Fitting a nanobody to the strands of CsgC

The site on the Pseudomonas curli assembly protein CsgC poses a problem of mixed chemistry. It is made mostly of strands, where leucines sit among histidine, glutamine, threonine and charged residues. A binder has to cover the greasy patches while giving the polar groups either a partner or access to water.

Target sequence: MIDVSQLSLSIDAQRHGEAVLIRPQLQSPTPLTLQYRMTVRQSSASGTSSINQSGDLQSGAAGSLVTLSMPSGASCQVHLQVFQDDKLLKEADSDCE

Starting nanobody (VHH): QVQLQESGGGLVQAGGSLRLSCTTSGRLSDNYILSWFRQAPGEEREFVGAIVLLVDETYYADSVKGRFTISRDNAKNTFYLQMNSLKTEDTAVYYCAAVEIETILSSRDDYYWGQGTQVTVSS

This is the structural model for those sequences.
Amino acid sequence: MIDVSQLSLSIDAQRHGEAVLIRPQLQSPTPLTLQYRMTVRQSSASGTSSINQSGDLQSGAAGSLVTLSMPSGASCQVHLQVFQDDKLLKEADSDCE
Amino acid sequence: QVQLQESGGGLVQAGGSLRLSCTTSGRLSDNYILSWFRQAPGEEREFVGAIVLLVDETYYADSVKGRFTISRDNAKNTFYLQMNSLKTEDTAVYYCAAVEIETILSSRDDYYWGQGTQVTVSS
């Protein structure tokens, strides 16, 4: 039985020069693995783009790293969702600072 | 402790090419990002480009895209900046840097820096 109130879902997103690094994180008092979806939407002078990543996210472990070009003046927004048996349990949002 | 040493700087005419090298003190794990920065007199240090080892992807500042290329030779613990079609505005001290992905994602600023190598592009 998962107590959703004890799940901690977060997005690490940090710029390094003209790149941005993004990684989902899940914390739970008991070890578990959930399915996740992460959408990164980027807007820049060149236009807009969207990156979708999905897979398994283990509590206490770092998720898969996403990197993308992030030119000066560009912005991005990240949406992260976790699921068990196709049921949405929790979601989070972040910008890419 | 990571030590970095740049080499290959010098004087070159505009339109010319130069290759910089950065040798690390040992093999770095894939958790590192290797980067080039530059600083002209009176200016702030400026990002030039990086390779994210974990995903083997390179990123460049707009001012150098299409002209500069980062590559590496893991056997020599060395990464390179190939600079083509050089312009006088590329004149600067070039620094290589190494930083762990976790440092960046934790908003820490614990970079390892080389000492810098001067590149001068004459007209």

All structures and binding effects here are computed, and it would take experiments to confirm them. Residues are numbered sequentially along each chain, with no antibody numbering scheme. Every edit is to the nanobody, whose binding loops are CDR1, CDR2 and CDR3, and each trial builds on the running best, initially the starting design.

Trial 1. Does Ile104→Val/Leu105→Val strengthen or weaken binding? Prediction: It weakens it greatly. In the starting CDR3, Ile104 rests against target His16, while Leu105 spans target Asp12, Gln14, Leu21 and Arg23. With both shortened, the nanobody has no reliable modelled placement. Lost reach may be the cause, though this trial cannot say at which position. Neither edit is kept.

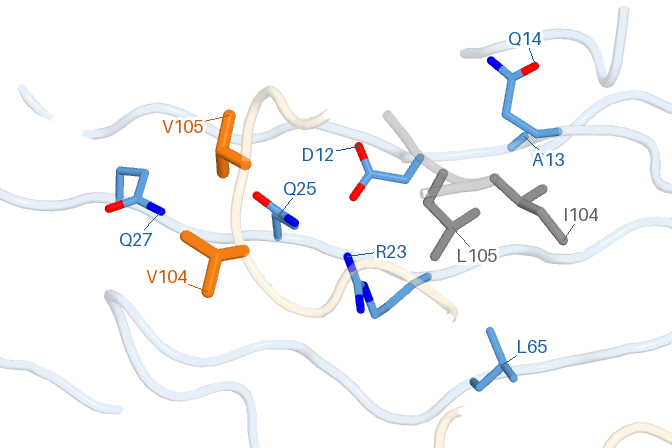
Ile104→Val/Leu105→Val overlaid on the earlier pose near target Asp12, Gln14 and Arg23, with old side chains gray, new ones orange and target residues blue. Here and below, any dashes link polar atoms that lie close in one sampled model; the text counts only contacts that most of the models share.

Trial 2. How does Val52→Ile/Glu102→Thr bind compared with the running best? Prediction: Far more weakly. Val52 in CDR2 touches target Thr67, and Glu102 in CDR3 forms a salt bridge with target Arg23. Neutral threonine cannot replace that charge pairing, which is a plausible cost, but the variant's position is too uncertain to show it. The starting design stays.

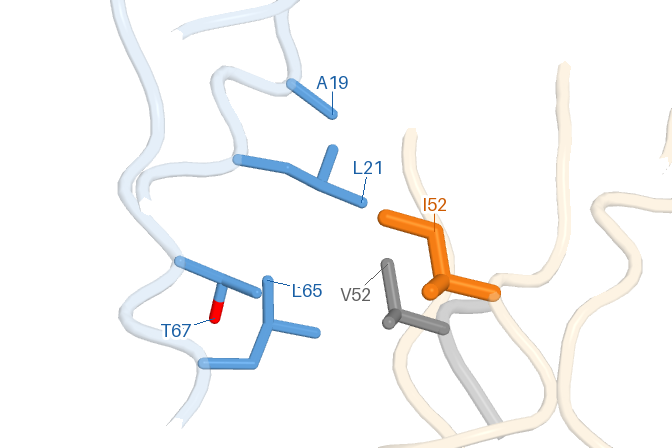
Val52→Ile beside target Ala19, Leu21, Leu65 and Thr67.

Trial 3. Is binding impaired by Val55→Trp/Glu102→Tyr? Prediction: Yes, severely, and the pair is dropped. Val55 in CDR2 only grazes target Leu65 and Thr67. The edits introduce two bulky rings and again remove the negative charge facing target Arg23. Either change could explain why no convincing complex emerges.

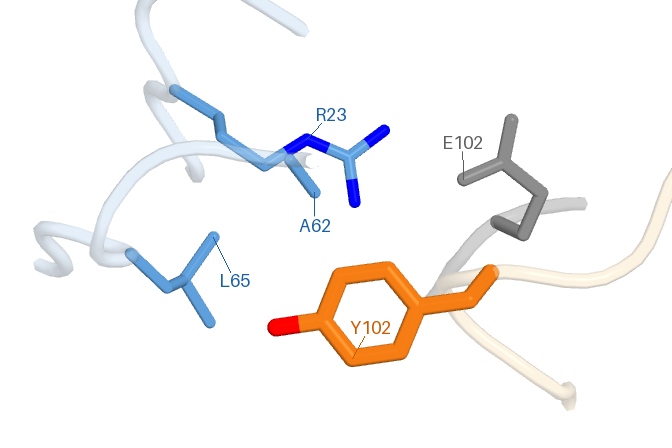
Glu102→Tyr overlaid on the earlier pose, with target Arg23, Ala62 and Leu65.

Trial 4. Is Glu57→Leu expected to strengthen or weaken binding? Prediction: To weaken it sharply, so glutamate stays. This CDR2 residue makes only glancing contact with target Thr67, yet a hydrophobic replacement leaves the nanobody without a dependable pose. The contacts do not explain so large an effect.

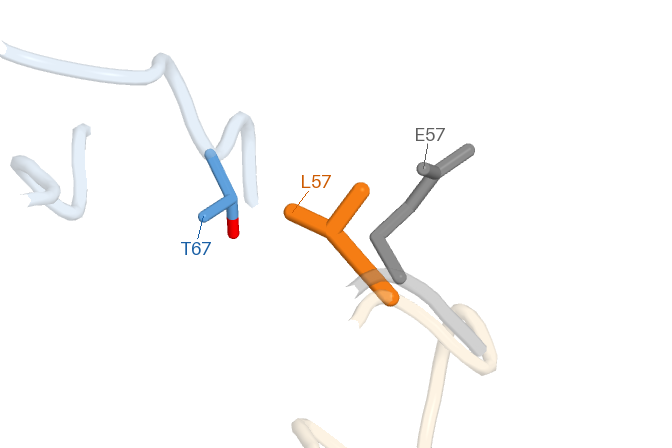
Glu57→Leu next to target Thr67.

Trial 5. How does Glu57→Gln/Leu105→Gln compare with the running best? Prediction: It binds much more weakly and is set aside. One edit removes the charge near target Thr67, and the other puts a polar amide where leucine covers target Leu21. That amide may suit the greasy surface poorly, but the new contacts are unresolved and the two effects cannot be separated.

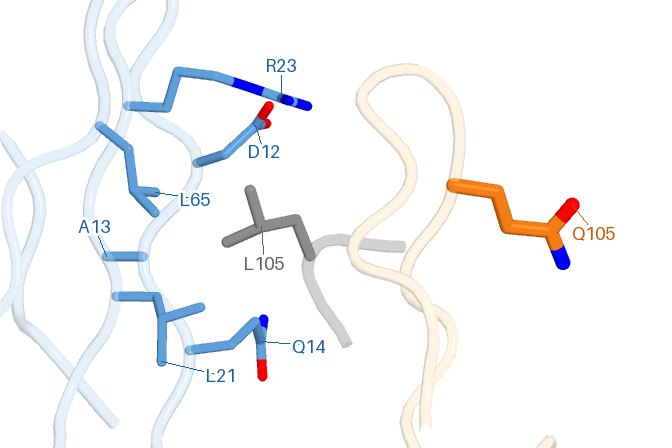
Leu105→Gln overlaid on the earlier pose among target Asp12, Gln14, Leu21 and Arg23.

Trial 6. Does Tyr111→Leu impair binding? Prediction: Yes, badly. Tyr111 in CDR3 both lies against target His16 and hydrogen bonds to it. Leucine has neither a flat ring nor a hydroxyl, and the variant cannot be placed with confidence. Hydrophobicity alone seems insufficient beside this histidine, and tyrosine is retained.

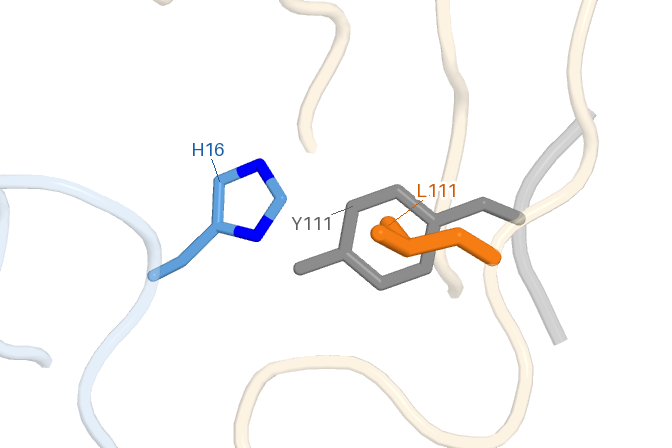
Tyr111→Leu beside target His16.

Trial 7. Does Tyr59→Asn tighten or loosen binding? Prediction: It loosens it greatly. Tyr59 in CDR2 covers target Ala19, Thr67, Leu68 and Ser69, and hydrogen bonds to both the backbone and side chain of that threonine. Asparagine can form hydrogen bonds too, but probably lacks the reach and surface for this job. It yields no clear pose and is discarded.

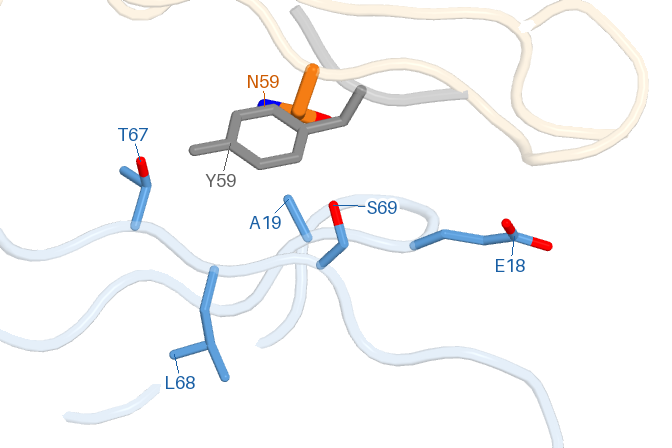
Tyr59→Asn with target Ala19, Thr67, Leu68 and Ser69.

Trial 8. How does Asp109→Arg bind relative to the running best? Prediction: More tightly. Asp109 in CDR3 has no lasting contact with the target, whereas arginine hydrogen bonds to the backbone of target Arg15. Its length and donor groups likely let it reach a carbonyl that aspartate cannot use. The gain comes even though Ile104 eases off target His16 and Leu105 off target Gln14. This variant becomes the running best.

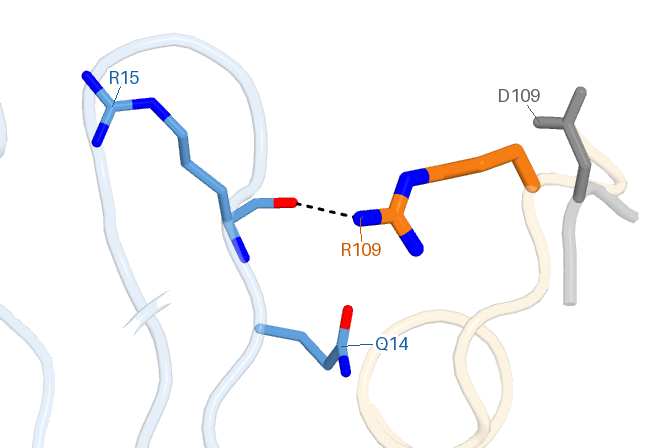
Asp109→Arg near target Gln14 and Arg15.

Trial 9. Is binding impaired by Ile101→Trp/Arg109→Asn? Prediction: Yes, heavily. Ile101 in CDR3 sits against target Leu21 and Leu65, a natural match of aliphatic side chains. Tryptophan may crowd that spot, and asparagine may fall short of the target Arg15 backbone. With no trustworthy pose, both remain guesses, and neither edit is kept.

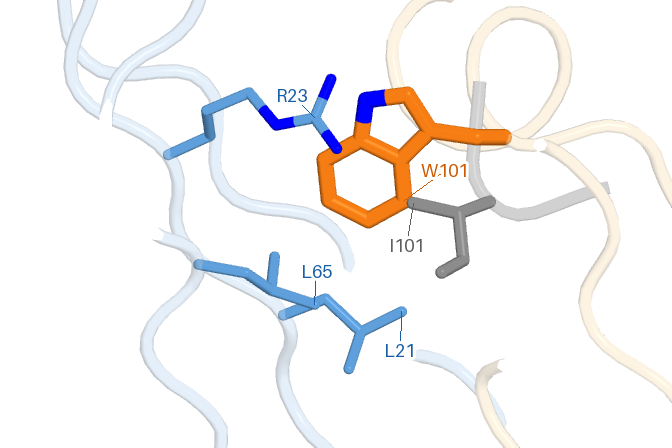
Ile101→Trp beside target Leu21, Arg23 and Leu65.

Trial 10. Does Ala50→Ser/Ser107→Leu strengthen or weaken binding? Prediction: It weakens it. Position 50 in CDR2 just brushes target His16 with either side chain, while position 107 in CDR3 trades a hydrogen bond to target Gln14 for packing. Ile104 and Leu105 regain the contacts lost in trial 8, but framework Asp62 loses its backbone hydrogen bond to target Glu18. The added packing apparently does not repay the lost bonds, and the running best stands.

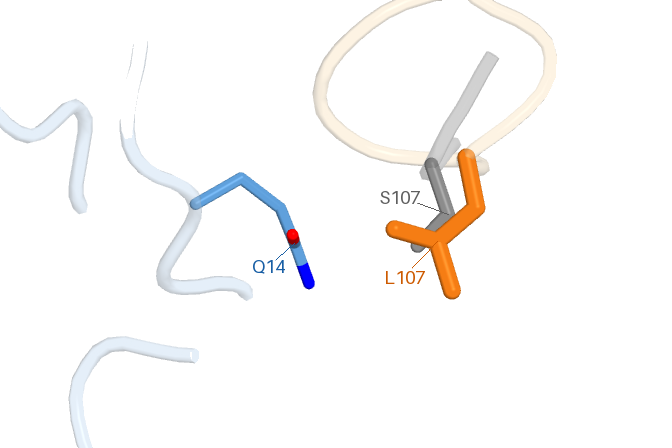
Ser107→Leu next to target Gln14.

Trial 11. How does Ile33→Thr/Leu105→Arg fare against the running best? Prediction: It binds far more weakly and is dropped. Ile33 in CDR1 contacts target His16 and Leu21, and Leu105 contacts target Asp12, Leu21 and Arg23. The variant's placement is uncertain, but polar groups around the target leucine, or a positive charge beside the target arginine, could be responsible.

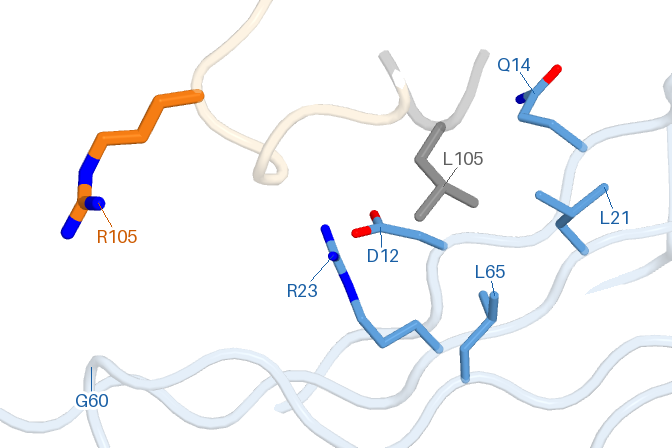
Leu105→Arg overlaid on the earlier pose near target Asp12, Leu21 and Arg23.

Trial 12. Does Val55→Ile/Ile104→Thr impair binding? Prediction: Yes, greatly. In the running best, Val55 skims target Leu65 and Thr67, and Ile104 skims target Gln14, Arg15 and His16. Enlarging the first and making the second polar leaves no well-defined complex, a result these light contacts do not account for. Both edits are discarded.

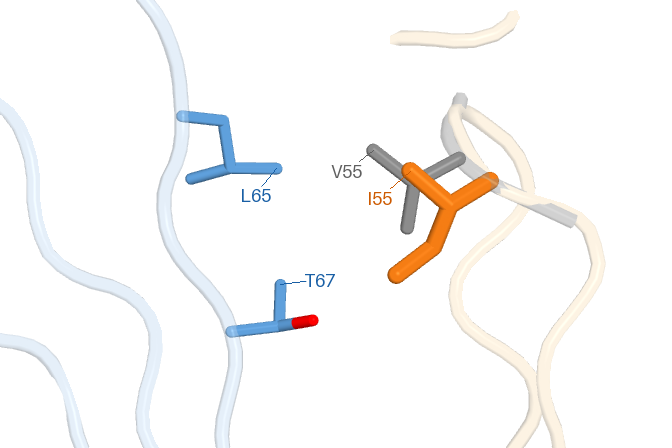
Val55→Ile beside target Leu65 and Thr67.

Trial 13. Is Ser35→Ala/Val55→Tyr expected to strengthen or weaken binding? Prediction: To weaken it severely. Alanine lacks the hydroxyl through which Ser35 in CDR1 bonds to target His16, and tyrosine adds bulk near target Leu65 and Thr67. Either might be why the variant finds no reliable pose. The running best is unchanged.

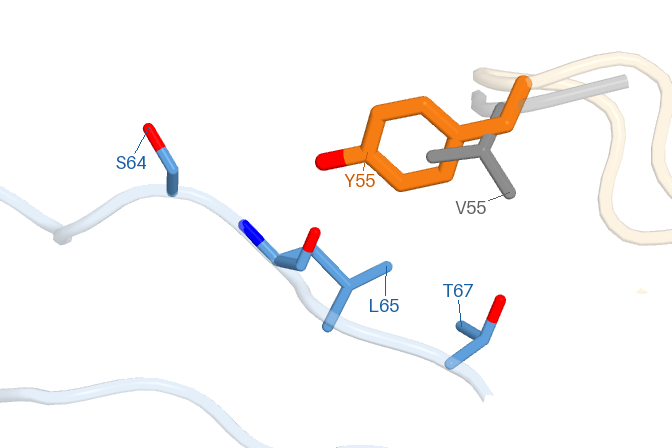
Val55→Tyr overlaid on the earlier pose, with target Ser64, Leu65 and Thr67.

Trial 14. How does Val52→Ile/Ile104→Val bind compared with the running best? Prediction: More tightly, and both edits carry forward. Val52 by now only grazes target Leu65 and Thr67, whereas isoleucine settles against target Leu21 and Thr67. Position 104 keeps its light contacts, and Arg109 gains a hydrogen bond to target Gln14. The extra carbon at 52 plausibly fills a gap, though neither edit is tested alone. In hindsight, suspicion in trials 1 and 2 shifts toward the edits at 105 and 102, although those designs also lack Arg109.

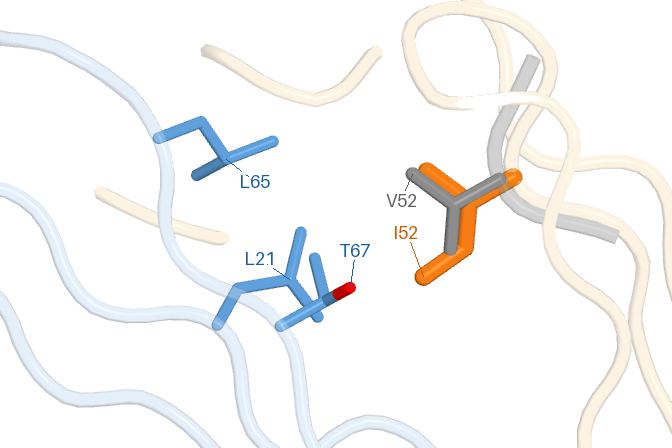
Val52→Ile with target Leu21, Leu65 and Thr67.

Trial 15. Is binding impaired by Thr103→Ser/Ser107→Ala? Prediction: Not at all; it is enhanced. Position 103 in CDR3 has no steady contact with the target before or after, and alanine at 107 gives up the hydrogen bond to target Gln14, scarcely touching it. The contacts do not explain the gain, though smaller side chains might let the loop settle more easily. Both edits join the running best.

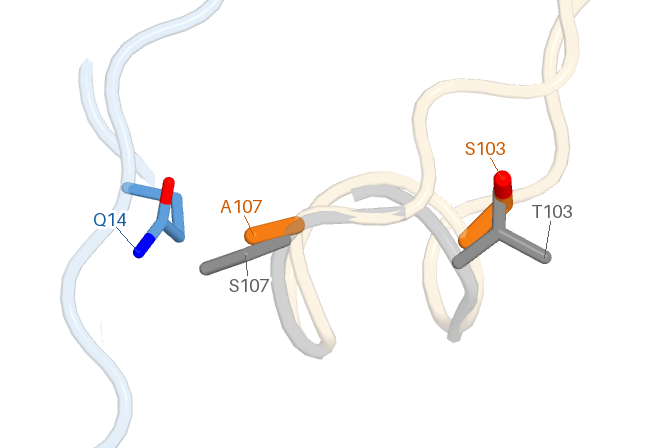
Thr103→Ser/Ser107→Ala shown with target Gln14.

Trial 16. Does Ser35→His/Ala107→Thr strengthen or weaken binding? Prediction: It weakens it greatly. His35 still hydrogen bonds to target His16, and Thr107 presses against target Gln14. Glu57 gains a hydrogen bond to target Thr67, while Val104 and Leu105 gain packing on target His16 and Gln14, respectively. However, Ile33 loses its hold on target His16 and Leu21, and Tyr59 loses its bond to the target Thr67 backbone. The larger side chains may shift the nanobody off contacts that matter more than the new ones. Neither edit is kept.

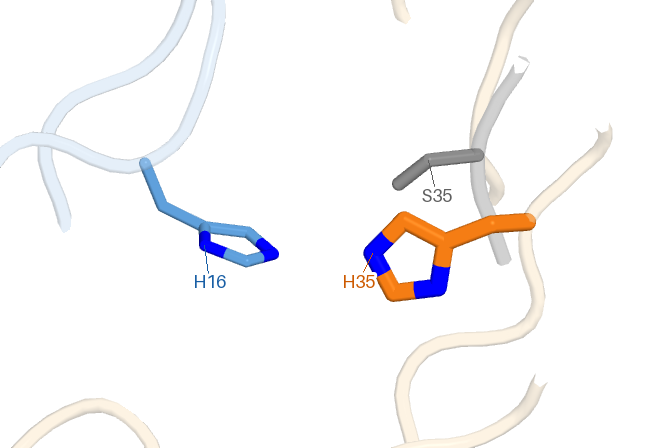
Ser35→His beside target His16.

The best design overall comes from trial 15 and carries Val52→Ile/Thr103→Ser/Ile104→Val/Ser107→Ala/Asp109→Arg. It is predicted to bind far better than the start, with a confidently modelled interface.

Final sequence: QVQLQESGGGLVQAGGSLRLSCTTSGRLSDNYILSWFRQAPGEEREFVGAIILLVDETYYADSVKGRFTISRDNAKNTFYLQMNSLKTEDTAVYYCAAVEIESVLSARRDYYWGQGTQVTVSS

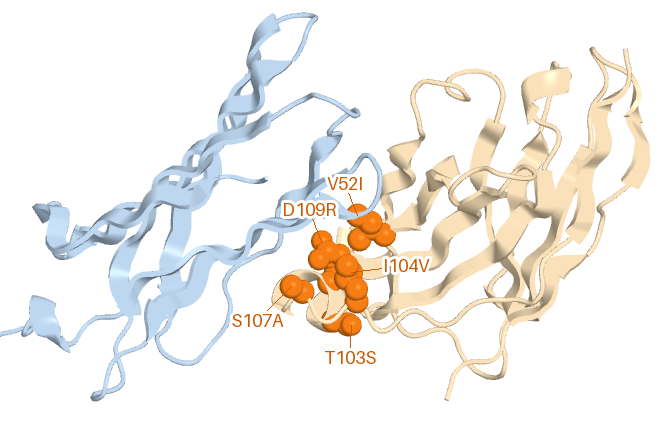
The whole final complex, with the target pale blue, the nanobody pale orange and the side chains that differ from the start as orange spheres.

What does this target want from a binder? The predictions favor surrounding target His16 with both packing, from Ile33 and Phe37, and hydrogen bonds, from a small Ser35 and an aromatic Tyr111. They favor aliphatic side chains at binder positions 33, 52, 101 and 105 over target Leu21, and a tyrosine at 59 along the strand bearing target Thr67. Around these, Phe47 covers target Gly17 and Glu18, an acidic residue at 102 pairs with target Arg23, and a long hydrogen bond donor at 109 reaches target Gln14 and the Arg15 backbone.

Single edits give the clearest guidance, favoring Tyr59, Tyr111, Arg109 and, for unclear reasons, Glu57 over leucine. More tentatively, the paired edits argue against added bulk at binder positions 35, 55, 101 and 107, a shorter or polar residue at 105, and loss of the charge at 102. The predictions favor new contacts when the central packing and hydrogen bonds stay in place.